Mutations in a minibinder against an FMN-dependent NADH:quinone oxidoreductase

Target, FMN-dependent NADH:quinone oxidoreductase from Rhizobium meliloti: MKILHIDSGILGEHSVSRRLTSAIVSQLKADRPDAEITYRDLASERVPHLTGAQIMAPADLEGVDALLAADVRIGRQMLEEFLAADTVVVGAPMYNFSIPSQLKAWIDRLAVAGKTFRYTEAGPEGLAKGKKLIVASTRGGHYSVAPASAMDHQETYLRSVFGFFGITDIEFIRAEGLNLGPDQKQFAIAEAEKTIAEGNVLKLAS

Starting minibinder: SEELKRKVAREAYKQHLIIAGTGSPRIYKRAYNKMAKALKQLFGDDNETISFVITVINFYQMDYEEILELVRTEYAHFLRQ

All structures and changes in binding reported here were predicted by computation, not measured.

(1) The starting sequence, as the first working design, received F59->I, Y75->F and Q81->Y. Binder F59, in helix 3, lay against target F117, Y119 and F164; Y75 had no lasting contact, and Q81 grazed target K115. Per the model, the mutations probably impaired recognition of the target, and they were dropped. The complex could not be placed reliably. Loss of a ring from an aromatic patch was a plausible cause, although the other mutations could have contributed.

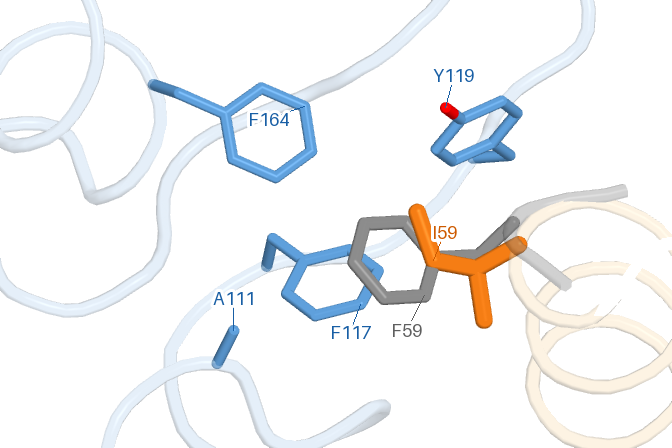
Binder F59->I near target A111, F117, Y119 and F164, with the old side chain gray, the new one orange and target residues blue. These views use one predicted model apiece and draw its polar contacts as dashes; a bond that most other predictions lack is treated as absent in the text.

(2) F59->K alone replaced the binder ring that met target F117, Y119 and F164. It was a heavy loss for predicted binding. No reliable arrangement emerged, probably because a flexible, charged side chain was a poor partner for these aromatic residues.

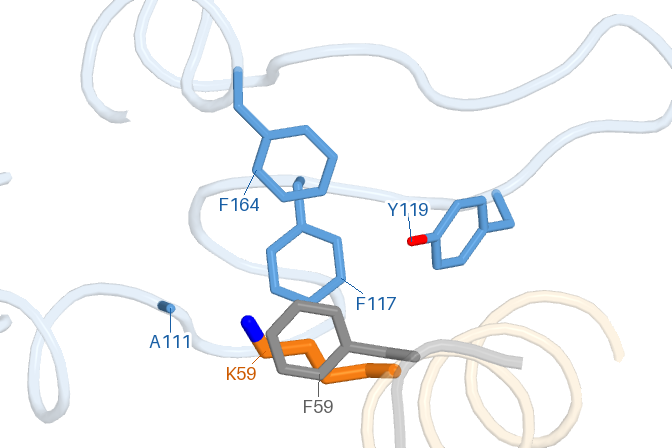
Binder F59->K with target A111, F117, Y119 and F164.

(3) F59->V was examined at the same aromatic contact. Predicted binding was greatly diminished, and the binder's placement was uncertain. Valine is nonpolar but short and branched, so hydrophobicity alone seemed insufficient; the site probably needed the reach and flat face of a ring.

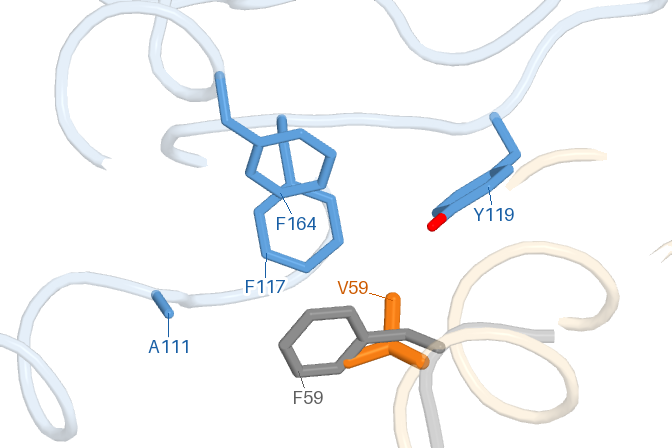
Binder F59->V with target A111, F117, Y119 and F164.

(4) K29->D changed a helix 2 residue of the binder that rested against target E121. The variant was predicted to bind less tightly than the working design. D29 only brushed E121, and binder N33 lost its hydrogen bond to that glutamate. Replacing a long, positive side chain with a short, negative one probably repelled E121.

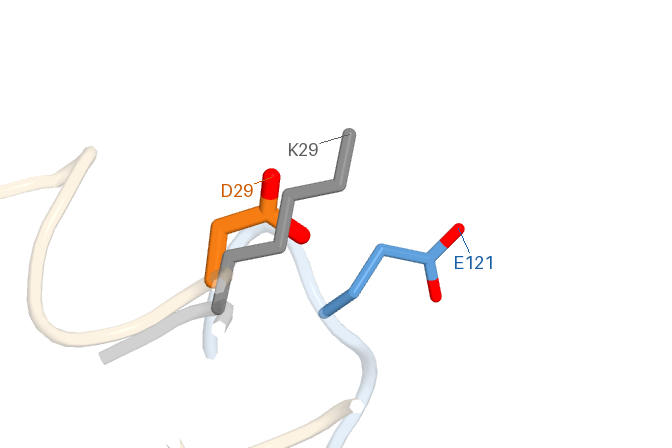
Binder K29->D with target E121.

(5) N33->H and N58->Y were combined. Binder N33 had hydrogen-bonded to target E121, and N58, in helix 3, had leaned on target Y119. Per the model, the pair probably impaired recognition severely. No dependable complex was obtained. Either ring might have crowded a site that accommodated a small amide, but their effects were not separated.

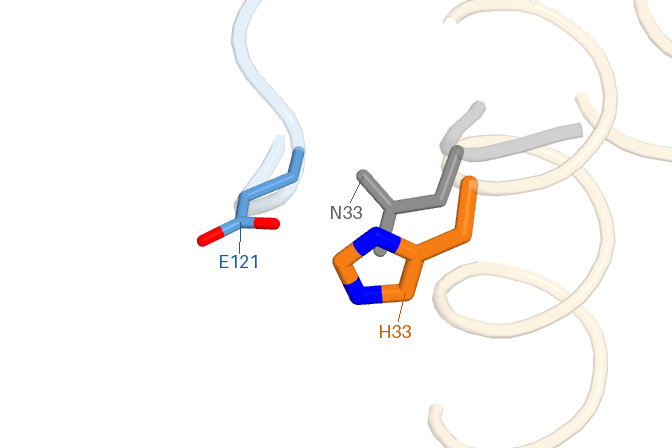
Binder N33->H with target E121, the variant overlaid on the earlier design's pose.

(6) The next design carried S51->R, F52->K and F78->K. In the binder, S51 skirted target R118 and Y119, F52 covered target A113, and F78 grazed target A59. The set was a major loss for predicted binding, with no reliable docking. Removing two nonpolar rings and placing positive charge near target R118 were both possible explanations.

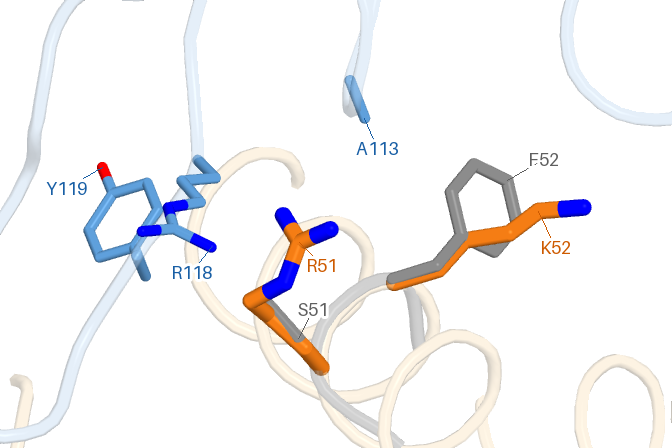
Binder S51->R and F52->K with target A113, R118 and Y119, the variant overlaid on the earlier design's pose.

(7) T55->S and E69->D were examined together. Binder T55, in helix 3, touched target A113, F117, R118 and Y119 and hydrogen-bonded to the Y119 backbone; E69, in helix 4, had no persistent partner. Predicted binding was enhanced, and this became the working design. S55 kept the hydrogen bond and the contacts with R118 and Y119, while giving up A113 and F117. D69 brushed target M56, and binder F78 settled against target P58. Removing a methyl group while keeping the hydroxyl may have eased the fit against the target strand, though neither mutation was tested alone.

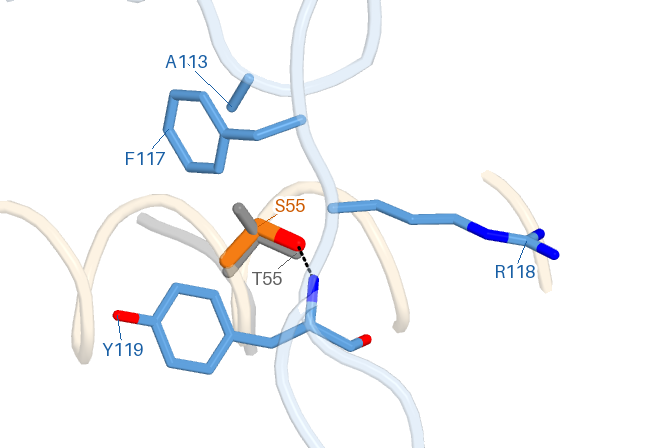
Binder T55->S with target A113, F117, R118 and Y119.

(8) Y28->M, D69->N and Q81->S followed. Binder Y28, in helix 2, hydrogen-bonded to the target T120 backbone and lay along E121 and G123; D69 and Q81 grazed target M56 and A59, respectively. The variant was expected to bind less tightly than the working design. M28 retained only G123, and the bond from binder N33 to E121 disappeared, while N69 and S81 stayed marginal. Loss of the tyrosine's hold on this target loop was the likeliest explanation.

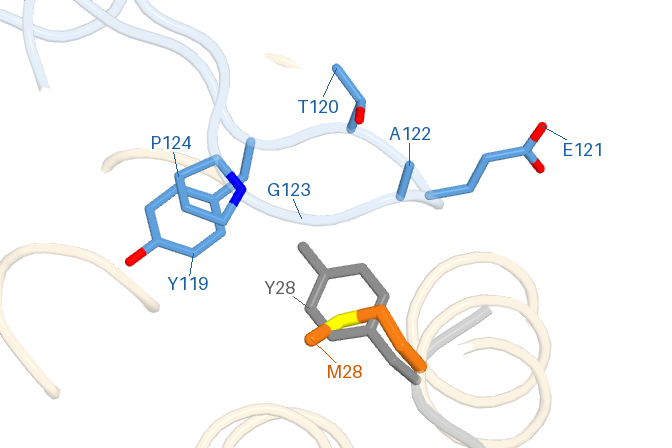
Binder Y28->M beside the target segment from Y119 to P124.

(9) Y60->V altered the binder helix 3 residue that sat against target I55. Per the model, it probably impaired recognition. V60 hardly reached I55, suggesting that a longer side chain was needed to cover this nonpolar residue.

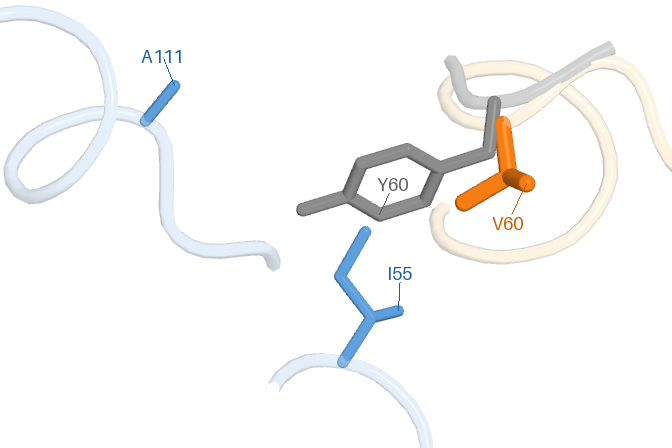
Binder Y60->V with target I55 and A111.

(10) S55->E was paired with L79->Y. Binder S55 touched target R118 and bonded to the Y119 backbone, whereas L79 lightly met target I55, A57 and A59. The pair was a large loss for predicted binding, and the model found no convincing complex. Despite the nearby arginine, glutamate was probably too large and charged for a site that accepted serine and threonine; a contribution from Y79 remained possible.

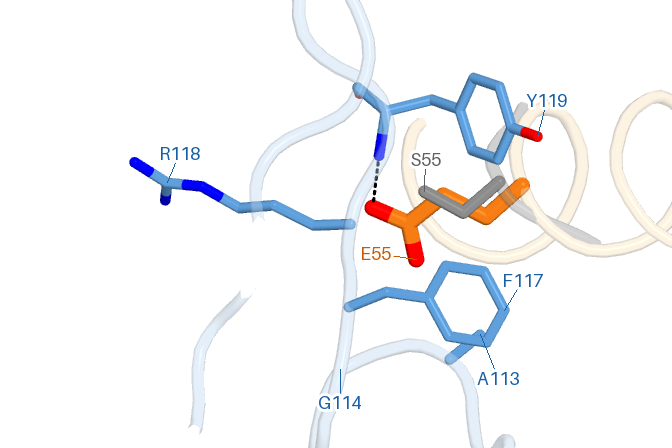
Binder S55->E with target A113, G114, F117, R118 and Y119.

(11) Y28->D, K29->F and F59->L were examined together. Binder Y28 and K29 engaged the target loop around E121, and F59 now contacted target A111, F117 and F164. Predicted binding was sharply diminished, and the orientation was unresolved. The design exchanged a positive charge for a negative one near E121 and also removed the ring at 59, so either region could have been responsible.

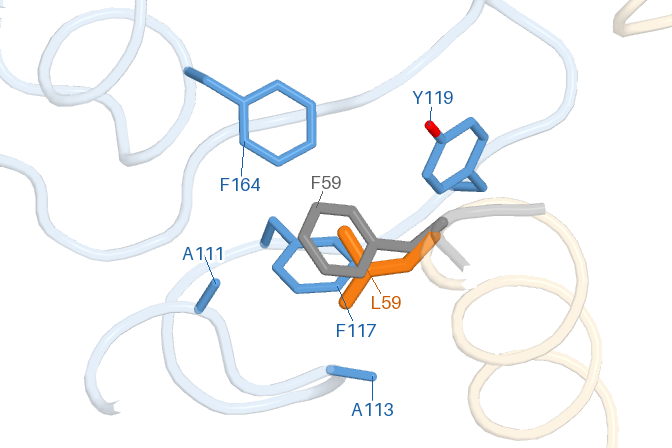
Binder F59->L with target A111, A113, F117, Y119 and F164, the variant overlaid on the earlier design's pose.

(12) K5->A changed a binder helix 1 residue with no regular target contact. The variant was predicted to bind more tightly and became the working design. A5 also stayed off the interface. Elsewhere, binder M62 and L70 came against target M56, and binder T73 against target P58, while binder S55 and F78 lost their packing with target R118 and P58, respectively. Alanine favors helices and might have acted through the binder's fold, but no contact at position 5 explained the gain.

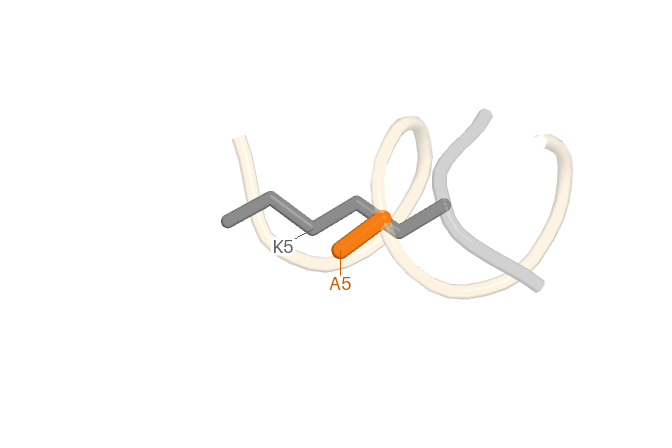
Binder K5->A, with no target residue close enough to be drawn.

(13) F59->W was combined with H77->A. Binder F59 met target A111, F117 and F164, and H77, in helix 4, rested on target D60. Per the model, the pair probably impaired recognition. W59 preserved the phenylalanine's partners, consistent with a preference for aromatic side chains. However, A77 no longer engaged the target, and binder M62 left target M56. The decline could have reflected the larger ring, the missing histidine or both.

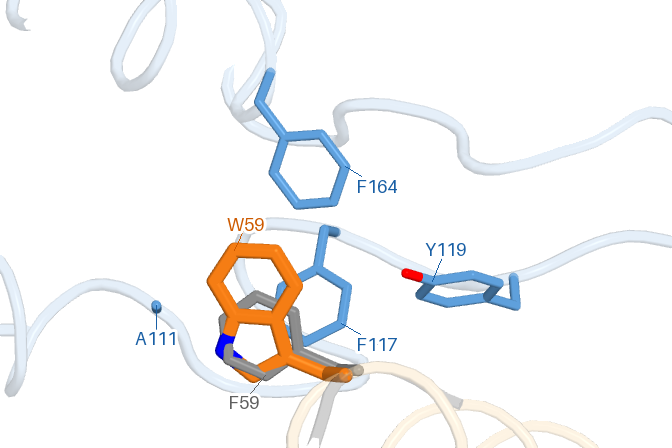
Binder F59->W with target A111, F117, Y119 and F164.

(14) Y28->F, F52->Y and R80->S were introduced. Binder Y28 bonded to the target T120 backbone, F52 covered target A113, and R80, in helix 4, formed a salt bridge with target D60 and touched E62. The set was a loss for predicted binding. F28 lay against target Y119, E121 and G123 without the hydrogen bond, Y52 kept A113, and S80 had no stable partner. Binder M62 and H77 also lost their contacts with target M56 and D60. The missing hydrogen bond and salt bridge were plausible causes.

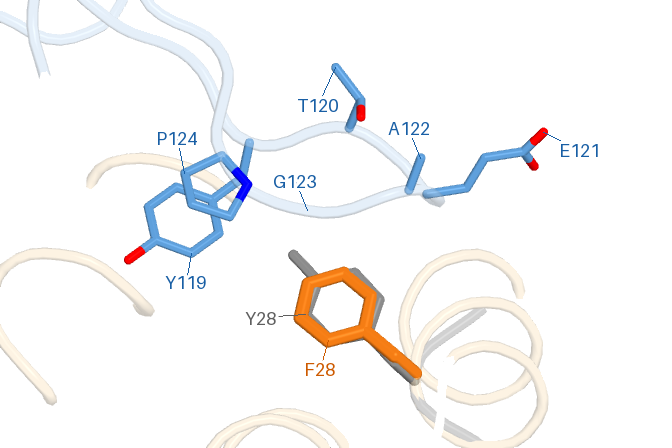
Binder Y28->F beside the target segment from Y119 to P124.

(15) N33->K, I54->L and F59->W were examined together. Binder N33 bonded to target E121, I54 grazed target Y119, and F59 occupied the patch of target A111, F117 and F164. Predicted binding was strongly diminished, with no trustworthy placement. Because W59 had docked in design 13, suspicion fell on K33, L54 or the combination. Lysine complemented E121 in charge but might not have reproduced the short amide's geometry.

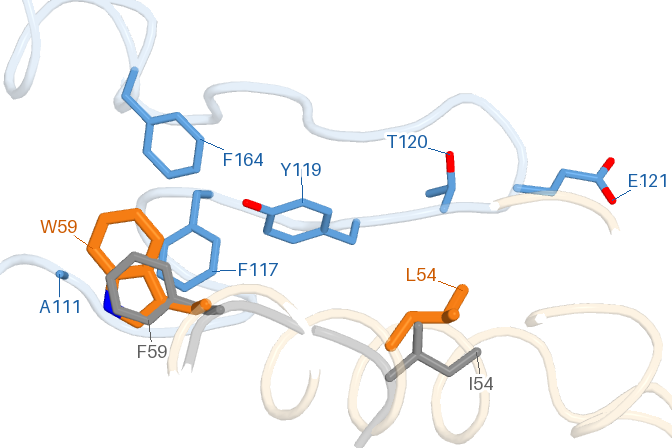
Binder F59->W and I54->L with target A111, F117, Y119, T120, E121 and F164.

(16) A36->S, E74->Q and H77->Q came next. Binder H77 rested on target D60, while A36, in helix 2, and E74, in helix 4, had no lasting contacts. The variant was predicted to bind more tightly and became the working design. Q77 lay against target A59 and hydrogen-bonded to the backbones of A59 and D60; S36 and Q74 remained unengaged. A flexible amide able to donate and accept hydrogen bonds probably suited this loop, although removing the negative charge at 74 or adding S36 could also have helped.

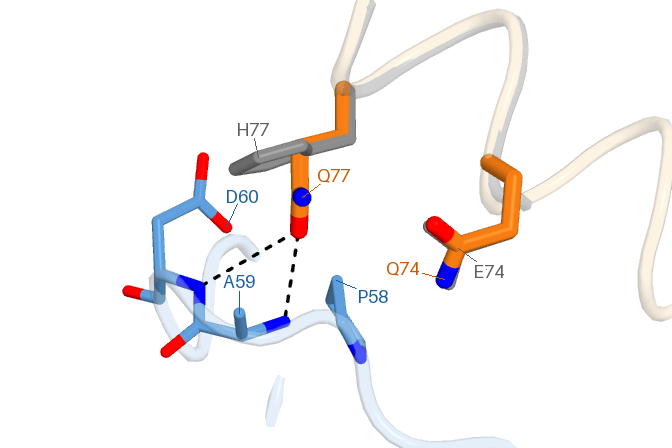
Binder H77->Q and E74->Q with target P58, A59 and D60.

(17) M62->L was paired with R80->M. Binder M62, in a loop, touched target M56, and R80 formed the salt bridge with target D60 and contacted E62. Per the model, the pair probably impaired recognition, and it was not retained. L62 still met M56, but M80 lost both acidic partners. Together with S80 in design 14, this suggested a role for the positive charge, though neither design isolated it.

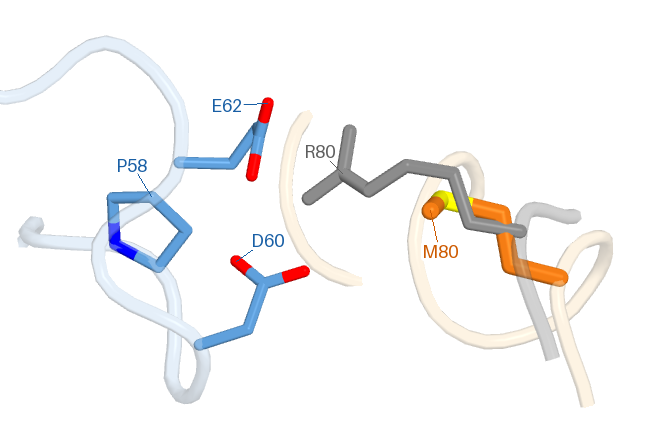
Binder R80->M with target P58, D60 and E62.

Design 16 was the best overall, carrying K5->A, A36->S, T55->S, E69->D, E74->Q and H77->Q. Its predicted binding was far better than that of the starting minibinder, and its interface was modelled with confidence.

Final minibinder: SEELARKVAREAYKQHLIIAGTGSPRIYKRAYNKMSKALKQLFGDDNETISFVISVINFYQMDYEEILDLVRTQYAQFLRQ

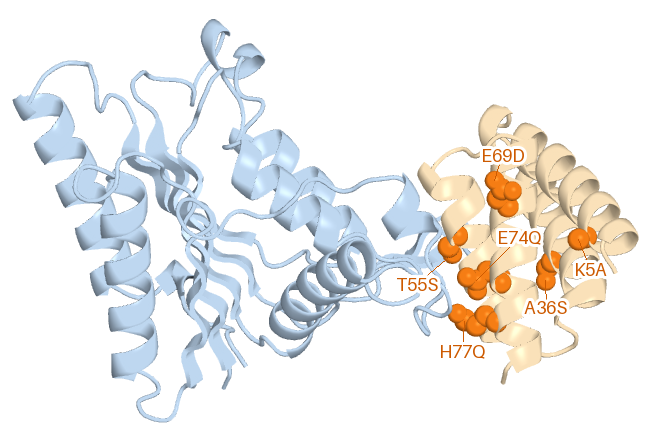
The final complex, with the target pale blue, the binder pale orange and side chains differing from the start shown as orange spheres.

The predictions favored a binder that engaged two regions of this target. Around target F117 to G123, they favored phenylalanine at binder position 59, against target A111, F117 and F164, and a small hydroxyl side chain at 55, bonded to the target Y119 backbone. Binder Y28 and Y32 supplied rings and backbone hydrogen bonds along target Y119 to G123, while K29 and N33 complemented target E121. Binder F52 and N58 added contacts with target A113 and Y119. Y32 was never varied, so its role rested on the structures alone.

Along target I55 to E62, the favored design placed a large side chain at binder position 60 against target I55, binder M62 and L70 against target M56, and binder T73 against target P58. It used an amide at binder 77 for the loop backbone and an arginine at 80 for target D60.

The predictions argued most directly against a small or charged residue at binder 59, an acid at 29 and a short side chain at 60. With less certainty, because mutations were combined, they disfavored bulk or charge at 55 and replacement of binder Y28, N33 or R80.